The target is ribosomal RNA large subunit methyltransferase H from a Clostridiales bacterium. Its site centers on a lysine-rich helix and a neighboring strand.

Target sequence: MSINIVCVGNLKEKFWKDAINEYSKRISAFAKISIFEVKESIYGMSDQEILKAKKEEALRLEKFKSQFNVALEIKGEEFTSEEFADKINSLMTRGTSSVSFFVGGSFGLDKVFSDSLNLKLSFSNFTFPHQLMRVILIEQIYRAFTIINGKTYHK

The binder is a nanobody, numbered sequentially rather than by an antibody scheme.

Starting sequence: EVQLVESGGGLVQPGGSLRLSCAASGFTDGPPIMAWFRQAPGKEREFVAESLSEYLNIYGASVVGRFTMSRDDSKNTVYLQMNSLRAEDTAVYYCAALSSSSETSEFDYWGQGTLVTVSS

Folding the sequences together gives this model.
Amino acid sequence: MSINIVCVGNLKEKFWKDAINEYSKRISAFAKISIFEVKESIYGMSDQEILKAKKEEALRLEKFKSQFNVALEIKGEEFTSEEFADKINSLMTRGTSSVSFFVGGSFGLDKVFSDSLNLKLSFSNFTFPHQLMRVILIEQIYRAFTIINGKTYHK
Amino acid sequence: EVQLVESGGGLVQPGGSLRLSCAASGFTDGPPIMAWFRQAPGKEREFVAESLSEYLNIYGASVVGRFTMSRDDSKNTVYLQMNSLRAEDTAVYYCAALSSSSETSEFDYWGQGTLVTVSS
């Protein structure tokens, strides 16, 4: 199974890169993971400027859609780690060979874009920095594989 | 002293291939994070690819499916395999490095660049 993590913007701190690298190493035993970055659009803080930025970012994200596409959003569906693992396992057993996870920039994903995807996933009603969201996502993907394969990581 | 030495640039026809190399030396803190950037005439520098380790590469949207980054840690060398080249890939390609001891994500070291020209 190939897992794509598609992100708006780059990682601003080395400790984010270090964390993502560590979980990528652990996941490599179970799946192929790839990370893609698209350019963030930066205008101003008006509603119109934010919408313009999000729409431009969404256009850059479109080419990364794969067989099953997941939006990370606060208003998405919340899963336990076990439910997330069951979802990943179900996709694999049904013959899904590629999954794409989409992480928006500072203002989140464009609504039209996220509505076009197969699943909207939420980790919490908390607001997180989008770079921390990448780390949480990759850690939860690793945790899902440990549950699926019966490893002693998830308690 | 840290040095980054790029090679492999040249003239190629559309649809062709080139392989760029970047040899890194002088790092004492362990293997650096290595990256490729490019700058076309009159344009801002564009991210192409980054190798965080042997386990993870990150790619810019414009090169997905056509460019592949790889590394040889025994030689502290990274490669950029460029396939299906197009006119818009014409640029000076720069190797960049981020020391393993760095606390920022801004690349500390840059090579001189190698010119890639895609023209019929």

Every structure, gain and loss here is computed rather than measured. Each round mutates the best design so far, and only improvements carry forward.

## Round 1

Problem: Would mutating the binder's Ile58 to Ser, in CDR2, strengthen its grip?

Solution: No, the predicted grip is much weaker. Ile58 rests against the target's Ile35 and Glu37, and the variant cannot be placed reliably. This design probably depends on that nonpolar contact.

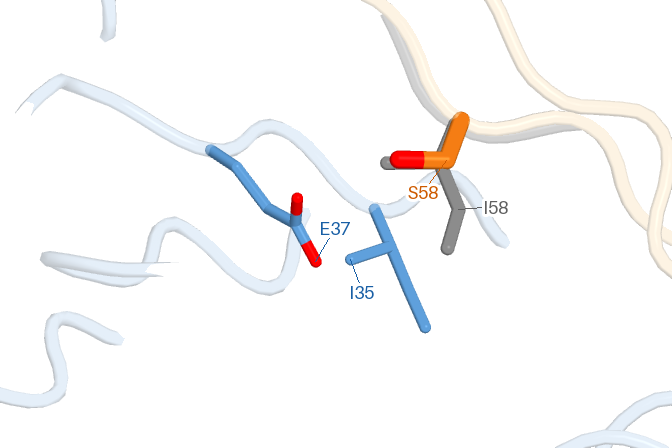
Ile58 to Ser near the target's Ile35 and Glu37, with the old side chain gray, the new orange and target residues blue. Dashes in these pictures mark polar contacts in a single prediction; the text counts only contacts that most of the models share.

## Round 2

Problem: Are Leu52 to Tyr, Tyr55 to Phe and Ile58 to Ser, all in CDR2, neutral together?

Solution: No, they are predicted to be detrimental. The original residues touch the target's Lys17 and Asn21, Lys25, and Ile35 and Glu37, respectively. No dependable complex emerges, and no single mutation can be blamed.

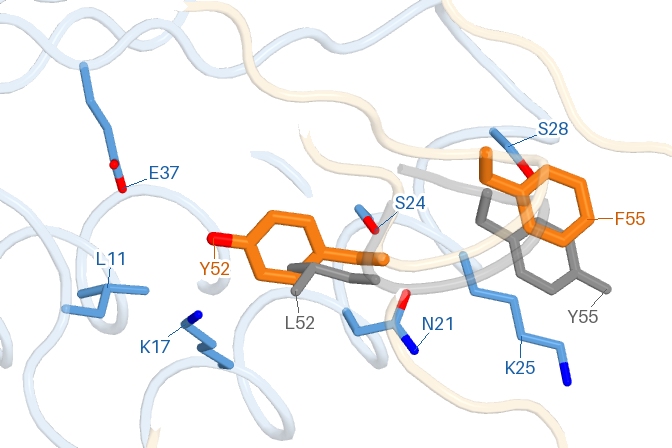
Leu52 to Tyr and Tyr55 to Phe near the target's Lys17, Asn21 and Lys25.

## Round 3

Problem: Does the Ser53 to Thr variant, in CDR2, bind less or more avidly?

Solution: Far less avidly, by prediction. Ser53 hydrogen-bonds to the target's Asn21. Threonine keeps the hydroxyl, but its methyl may crowd that bond; the variant's placement is uncertain.

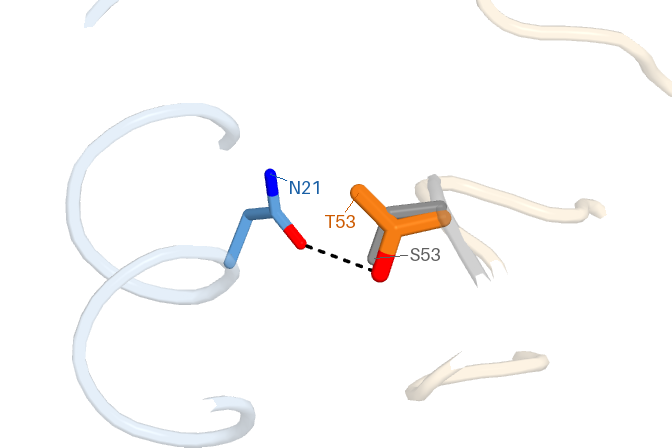
Ser53 to Thr beside the target's Asn21.

## Round 4

Problem: Is binding diminished by Leu98 to Val in CDR3?

Solution: Yes, predicted binding is diminished. Leu98 leans on the target's Lys14. The shorter valine may fall short, though no trustworthy structure confirms this.

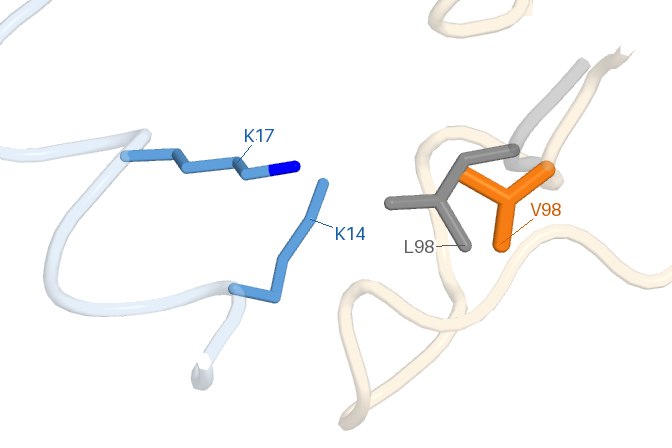
Leu98 to Val near the target's Lys14 and Lys17.

## Round 5

Problem: Is the binder worse after Ile33 to Leu (CDR1), Tyr59 to Asn (CDR2) and Ser100 to Arg (CDR3)?

Solution: Yes, it is expected to bind worse. The binder's Ile33 touches the target's Lys14 and Lys17, Tyr59 covers Phe36 while pairing backbones with Ile35 and Glu37, and Ser100 makes a backbone hydrogen bond to Lys14. The variant's position is unresolved. Losing the ring or adding positive charge near lysines could each contribute.

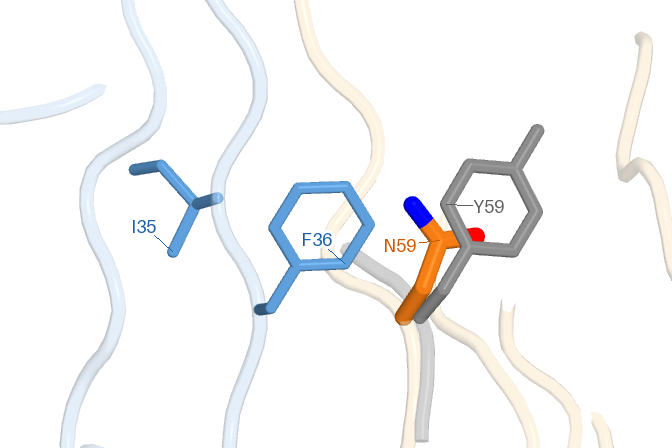
Tyr59 to Asn near the target's Ile35 and Phe36.

## Round 6

Problem: Do Leu56 to Asn (CDR2), Thr104 to Gly and Ser105 to Ile (both CDR3) make a weaker binder?

Solution: Yes, a much weaker one in the model. Leu56 sits against the target's Ser24 and Ile35, Thr104 grazes Lys14, and Ser105 touches Glu13 and hydrogen-bonds to Lys12's backbone. No convincing arrangement replaces these. Polar asparagine may suit Ile35 poorly, but its effect is not isolated.

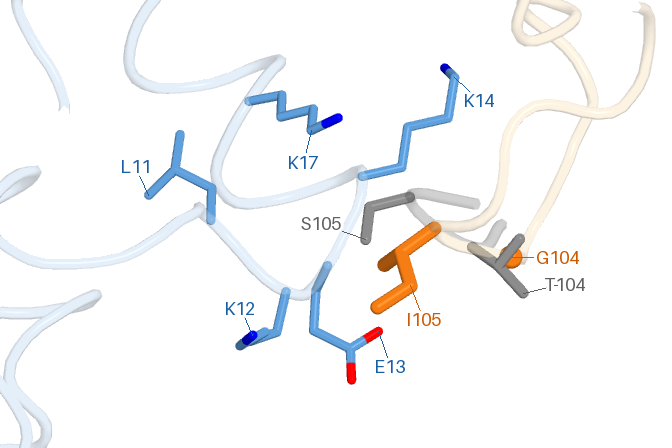
Ser105 to Ile and Thr104 to Gly near the target's Lys12, Glu13 and Lys14.

## Round 7

Problem: Would Ser105 to Asp strengthen the grip?

Solution: No, it weakens the computed grip. Serine's hydrogen bond to the target's Lys12 backbone has no reliably modelled replacement. Despite nearby lysines, aspartate may be repelled by the target's Glu13.

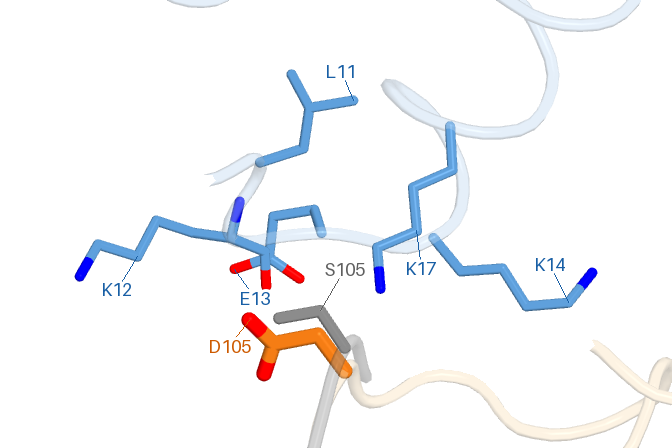
Ser105 to Asp near the target's Lys12 and Glu13.

## Round 8

Problem: Are Tyr55 to Phe, Leu56 to Met and Asn57 to Tyr, all in CDR2, neutral together?

Solution: No, they are predicted to be beneficial, and all carry forward. Phe55 keeps the contact with the target's Lys25, Met56 adds the target's Ile33 to Ser24 and Ile35, and Tyr57 only brushes Ile35, as asparagine did. The binder's Leu52 also reaches Ile20. Broader nonpolar packing may explain the shared gain.

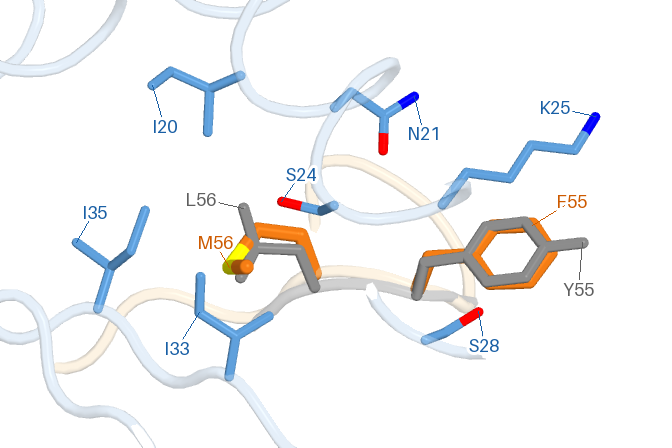
Leu56 to Met and Tyr55 to Phe near the target's Ser24, Lys25, Ile33 and Ile35.

## Round 9

Problem: Does the Ser105 to Val variant bind less or more avidly?

Solution: More avidly, by prediction, so valine stays. It gives up the hydrogen bond to the target's Lys12, still touches Lys12 and Glu13, and adds Lys17, plausibly favoring their hydrocarbon stems. The binder's Phe55 also gains the target's Ser24 and Ser28, and Met56 gains Ile20.

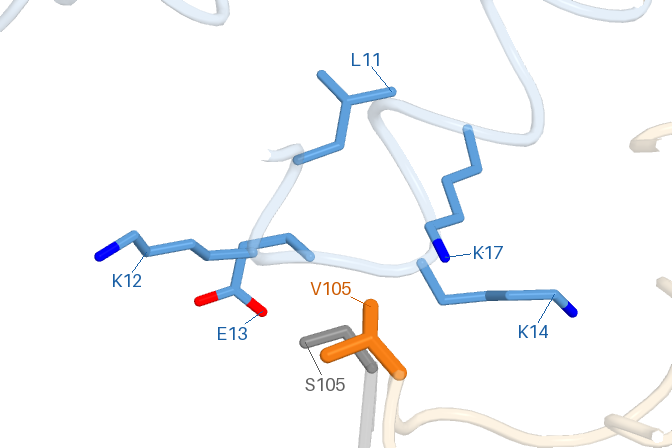
Ser105 to Val near the target's Lys12, Glu13 and Lys17.

## Round 10

Problem: Is binding diminished by Ile58 to Ser in this updated design?

Solution: Yes, predicted binding is greatly diminished. Again no clear complex forms, suggesting that isoleucine's packing against the target's Ile35 and Glu37 still matters.

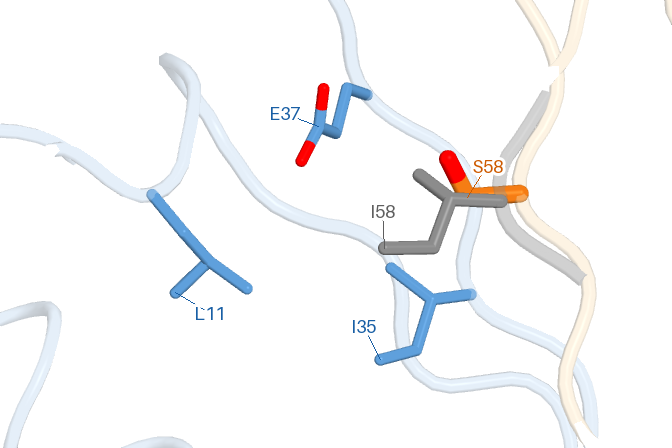
Ile58 to Ser, laid onto the earlier design's pose, near the target's Ile35 and Glu37.

## Round 11

Problem: Is the binder worse after Tyr57 to Gly?

Solution: Yes, it is expected to bind far worse. The backbone hydrogen bond that Tyr57 now makes with the target's Ile35 survives, but the binder's Phe55 loses Ser24 and its framework Ala61 loses a backbone hydrogen bond to Lys63. Flexible glycine may loosen the whole segment.

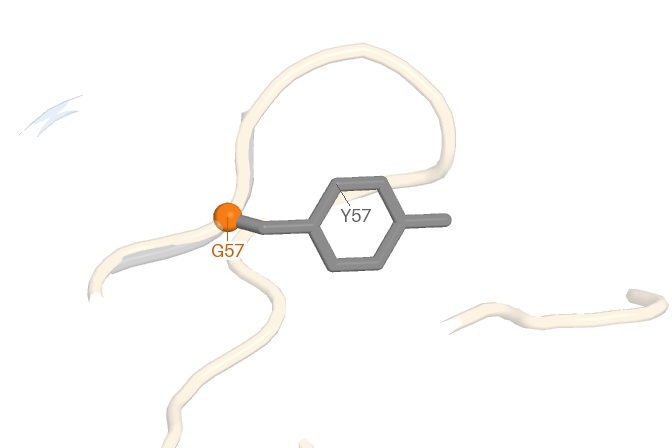
Tyr57 to Gly, with no target residue close enough to be drawn.

## Round 12

Problem: Does Ser53 to Thr make the current design a weaker binder?

Solution: Yes, a much weaker one in the model. Serine still hydrogen-bonds to the target's Asn21, and threonine again leaves the placement uncertain. Two such losses suggest little room for branching.

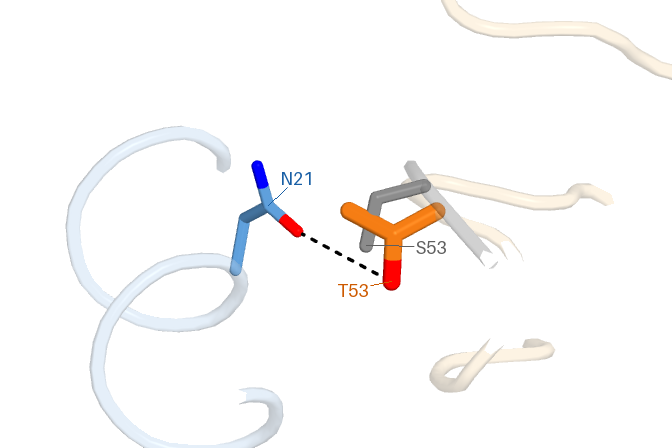
Ser53 to Thr next to the target's Asn21.

## Round 13

Problem: Would Ser101 to Trp, in CDR3, strengthen the grip?

Solution: No, it sharply weakens the computed grip. Serine only skims the target's Lys14, and tryptophan finds no lasting partner. These contacts do not explain so large a loss.

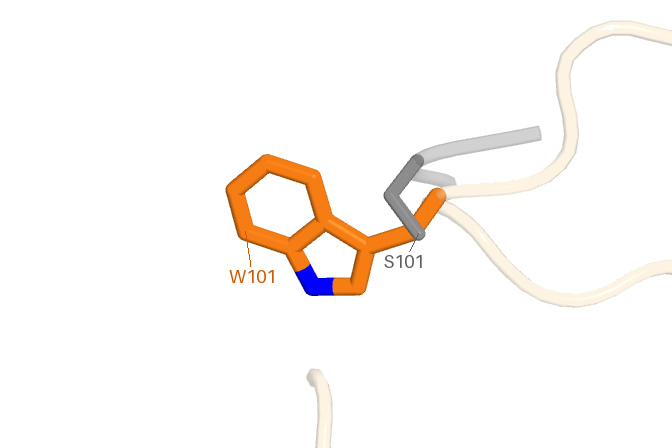
Ser101 to Trp, with no target residue near enough to show.

## Round 14

Problem: Is Leu52 to Tyr neutral on its own?

Solution: No, it is predicted to be beneficial and is kept. Like leucine, tyrosine touches the target's Lys17 and Asn21; it drops Ile20, adds Lys14 and hydrogen-bonds to Asp18. A ring with a polar tip seems suited to this charged helix face. The binder's Met56 trades the target's Ser24 for Lys17 and Asn21, while Phe55 loses Ser24 and Ser28.

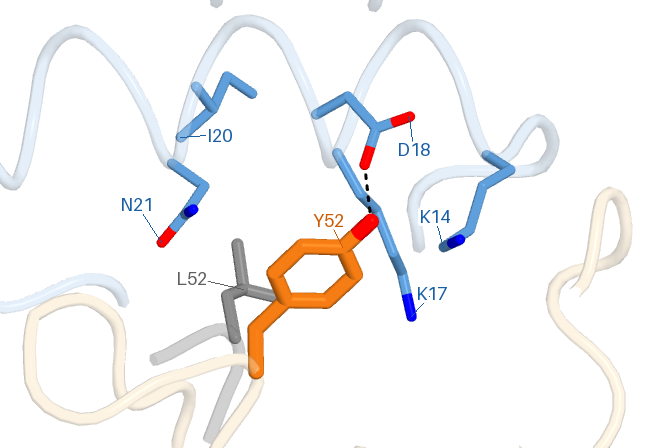
Leu52 to Tyr near the target's Lys14, Lys17, Asp18 and Asn21.

## Round 15

Problem: With Phe55 to Tyr, Ser102 to Ala (CDR3) and Val105 to Ser, does the binder bind less or more avidly?

Solution: Less avidly, by prediction. Tyr55 keeps the target's Lys25 and adds Ser24, but Ala102 lacks serine's backbone hydrogen bond to Lys14. Ser105 exchanges valine's packing along the target's Lys12, Glu13, Lys14 and Lys17 for a hydrogen bond to Lys12's backbone. That reversal probably contributes, given round 9.

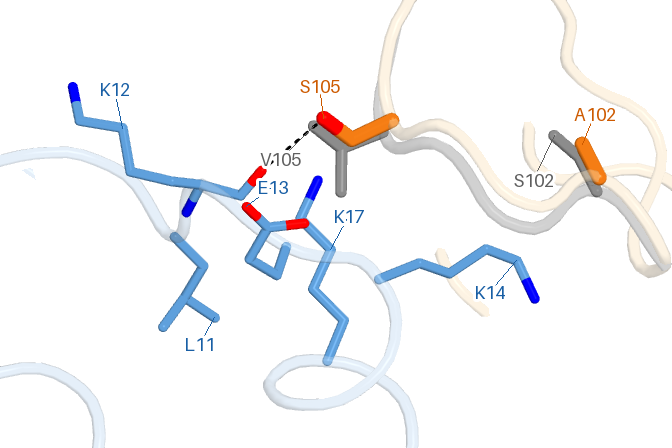
Val105 to Ser and Ser102 to Ala near the target's Lys12, Lys14 and Lys17.

## Round 16

Problem: Is binding diminished by Ile58 to Ser with Tyr52 present?

Solution: No, predicted binding is enhanced, and serine stays. The binder shifts, and Ser58 hydrogen-bonds to the target's Glu37 in place of isoleucine's packing. Tyr52 now hydrogen-bonds to the target's Lys14 instead of resting on it, and Phe55 regains Ser24 and Ser28. The binder's Ile33 loses Lys14, and its Glu50 loses a salt bridge to Lys17.

Only Tyr52 distinguishes this variant from round 10's, so it probably enables the shift. It is not enough in round 2, which lacks Met56, Tyr57 and Val105.

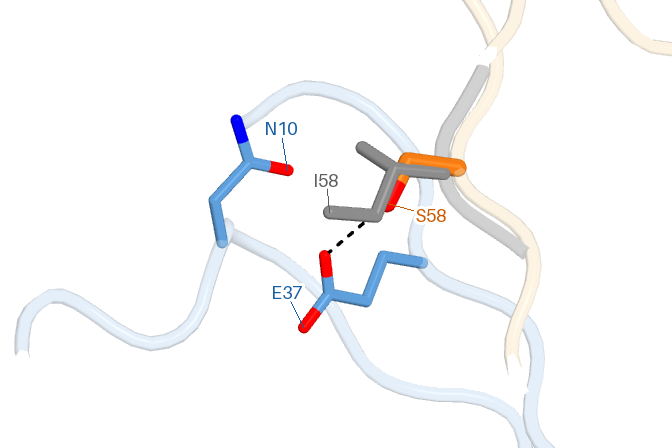
Ile58 to Ser near the target's Asn10 and Glu37, with the old binder laid onto the new pose.

## What the target wants

Round 16 gives the best design overall, predicted to bind far better than the start.

Final sequence: EVQLVESGGGLVQPGGSLRLSCAASGFTDGPPIMAWFRQAPGKEREFVAESYSEFMYSYGASVVGRFTMSRDDSKNTVYLQMNSLRAEDTAVYYCAALSSSSETVEFDYWGQGTLVTVSS

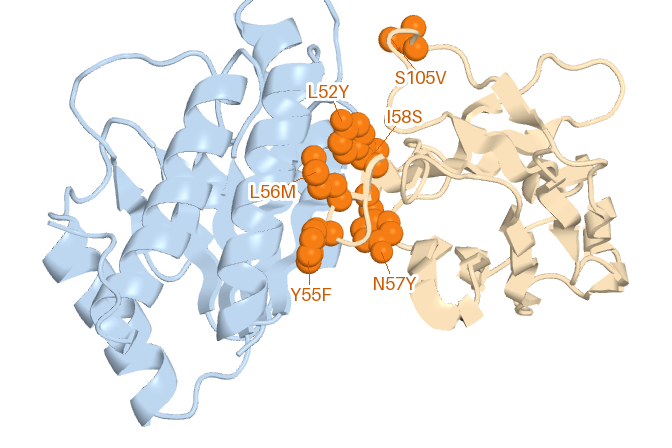
The final complex, with the target pale blue, the binder pale orange and side chains differing from the start as orange spheres.

The predictions favor an interface carried by CDR2. On the target's helix, they favor binder Tyr52 hydrogen-bonding to Lys14 and Asp18, small Ser53 bonding to Asn21, and nonpolar Phe55 and Met56 spanning from the helix to Ile33 and Ile35. Along the target's strand, binder residues 55, 57 and 59 pair backbones with Ile35 and Glu37, and Tyr57 covers Phe36. Framework Ala61 touches the target's Lys39, and Val64 meets Arg60 and Phe64.

At binder position 58, serine is favored only alongside the other retained mutations; elsewhere isoleucine fares better. Valine is favored at 105, although it is not among the final contacts. The predictions advise against threonine at 53, glycine at 57, valine at 98, tryptophan at 101 and aspartate at 105.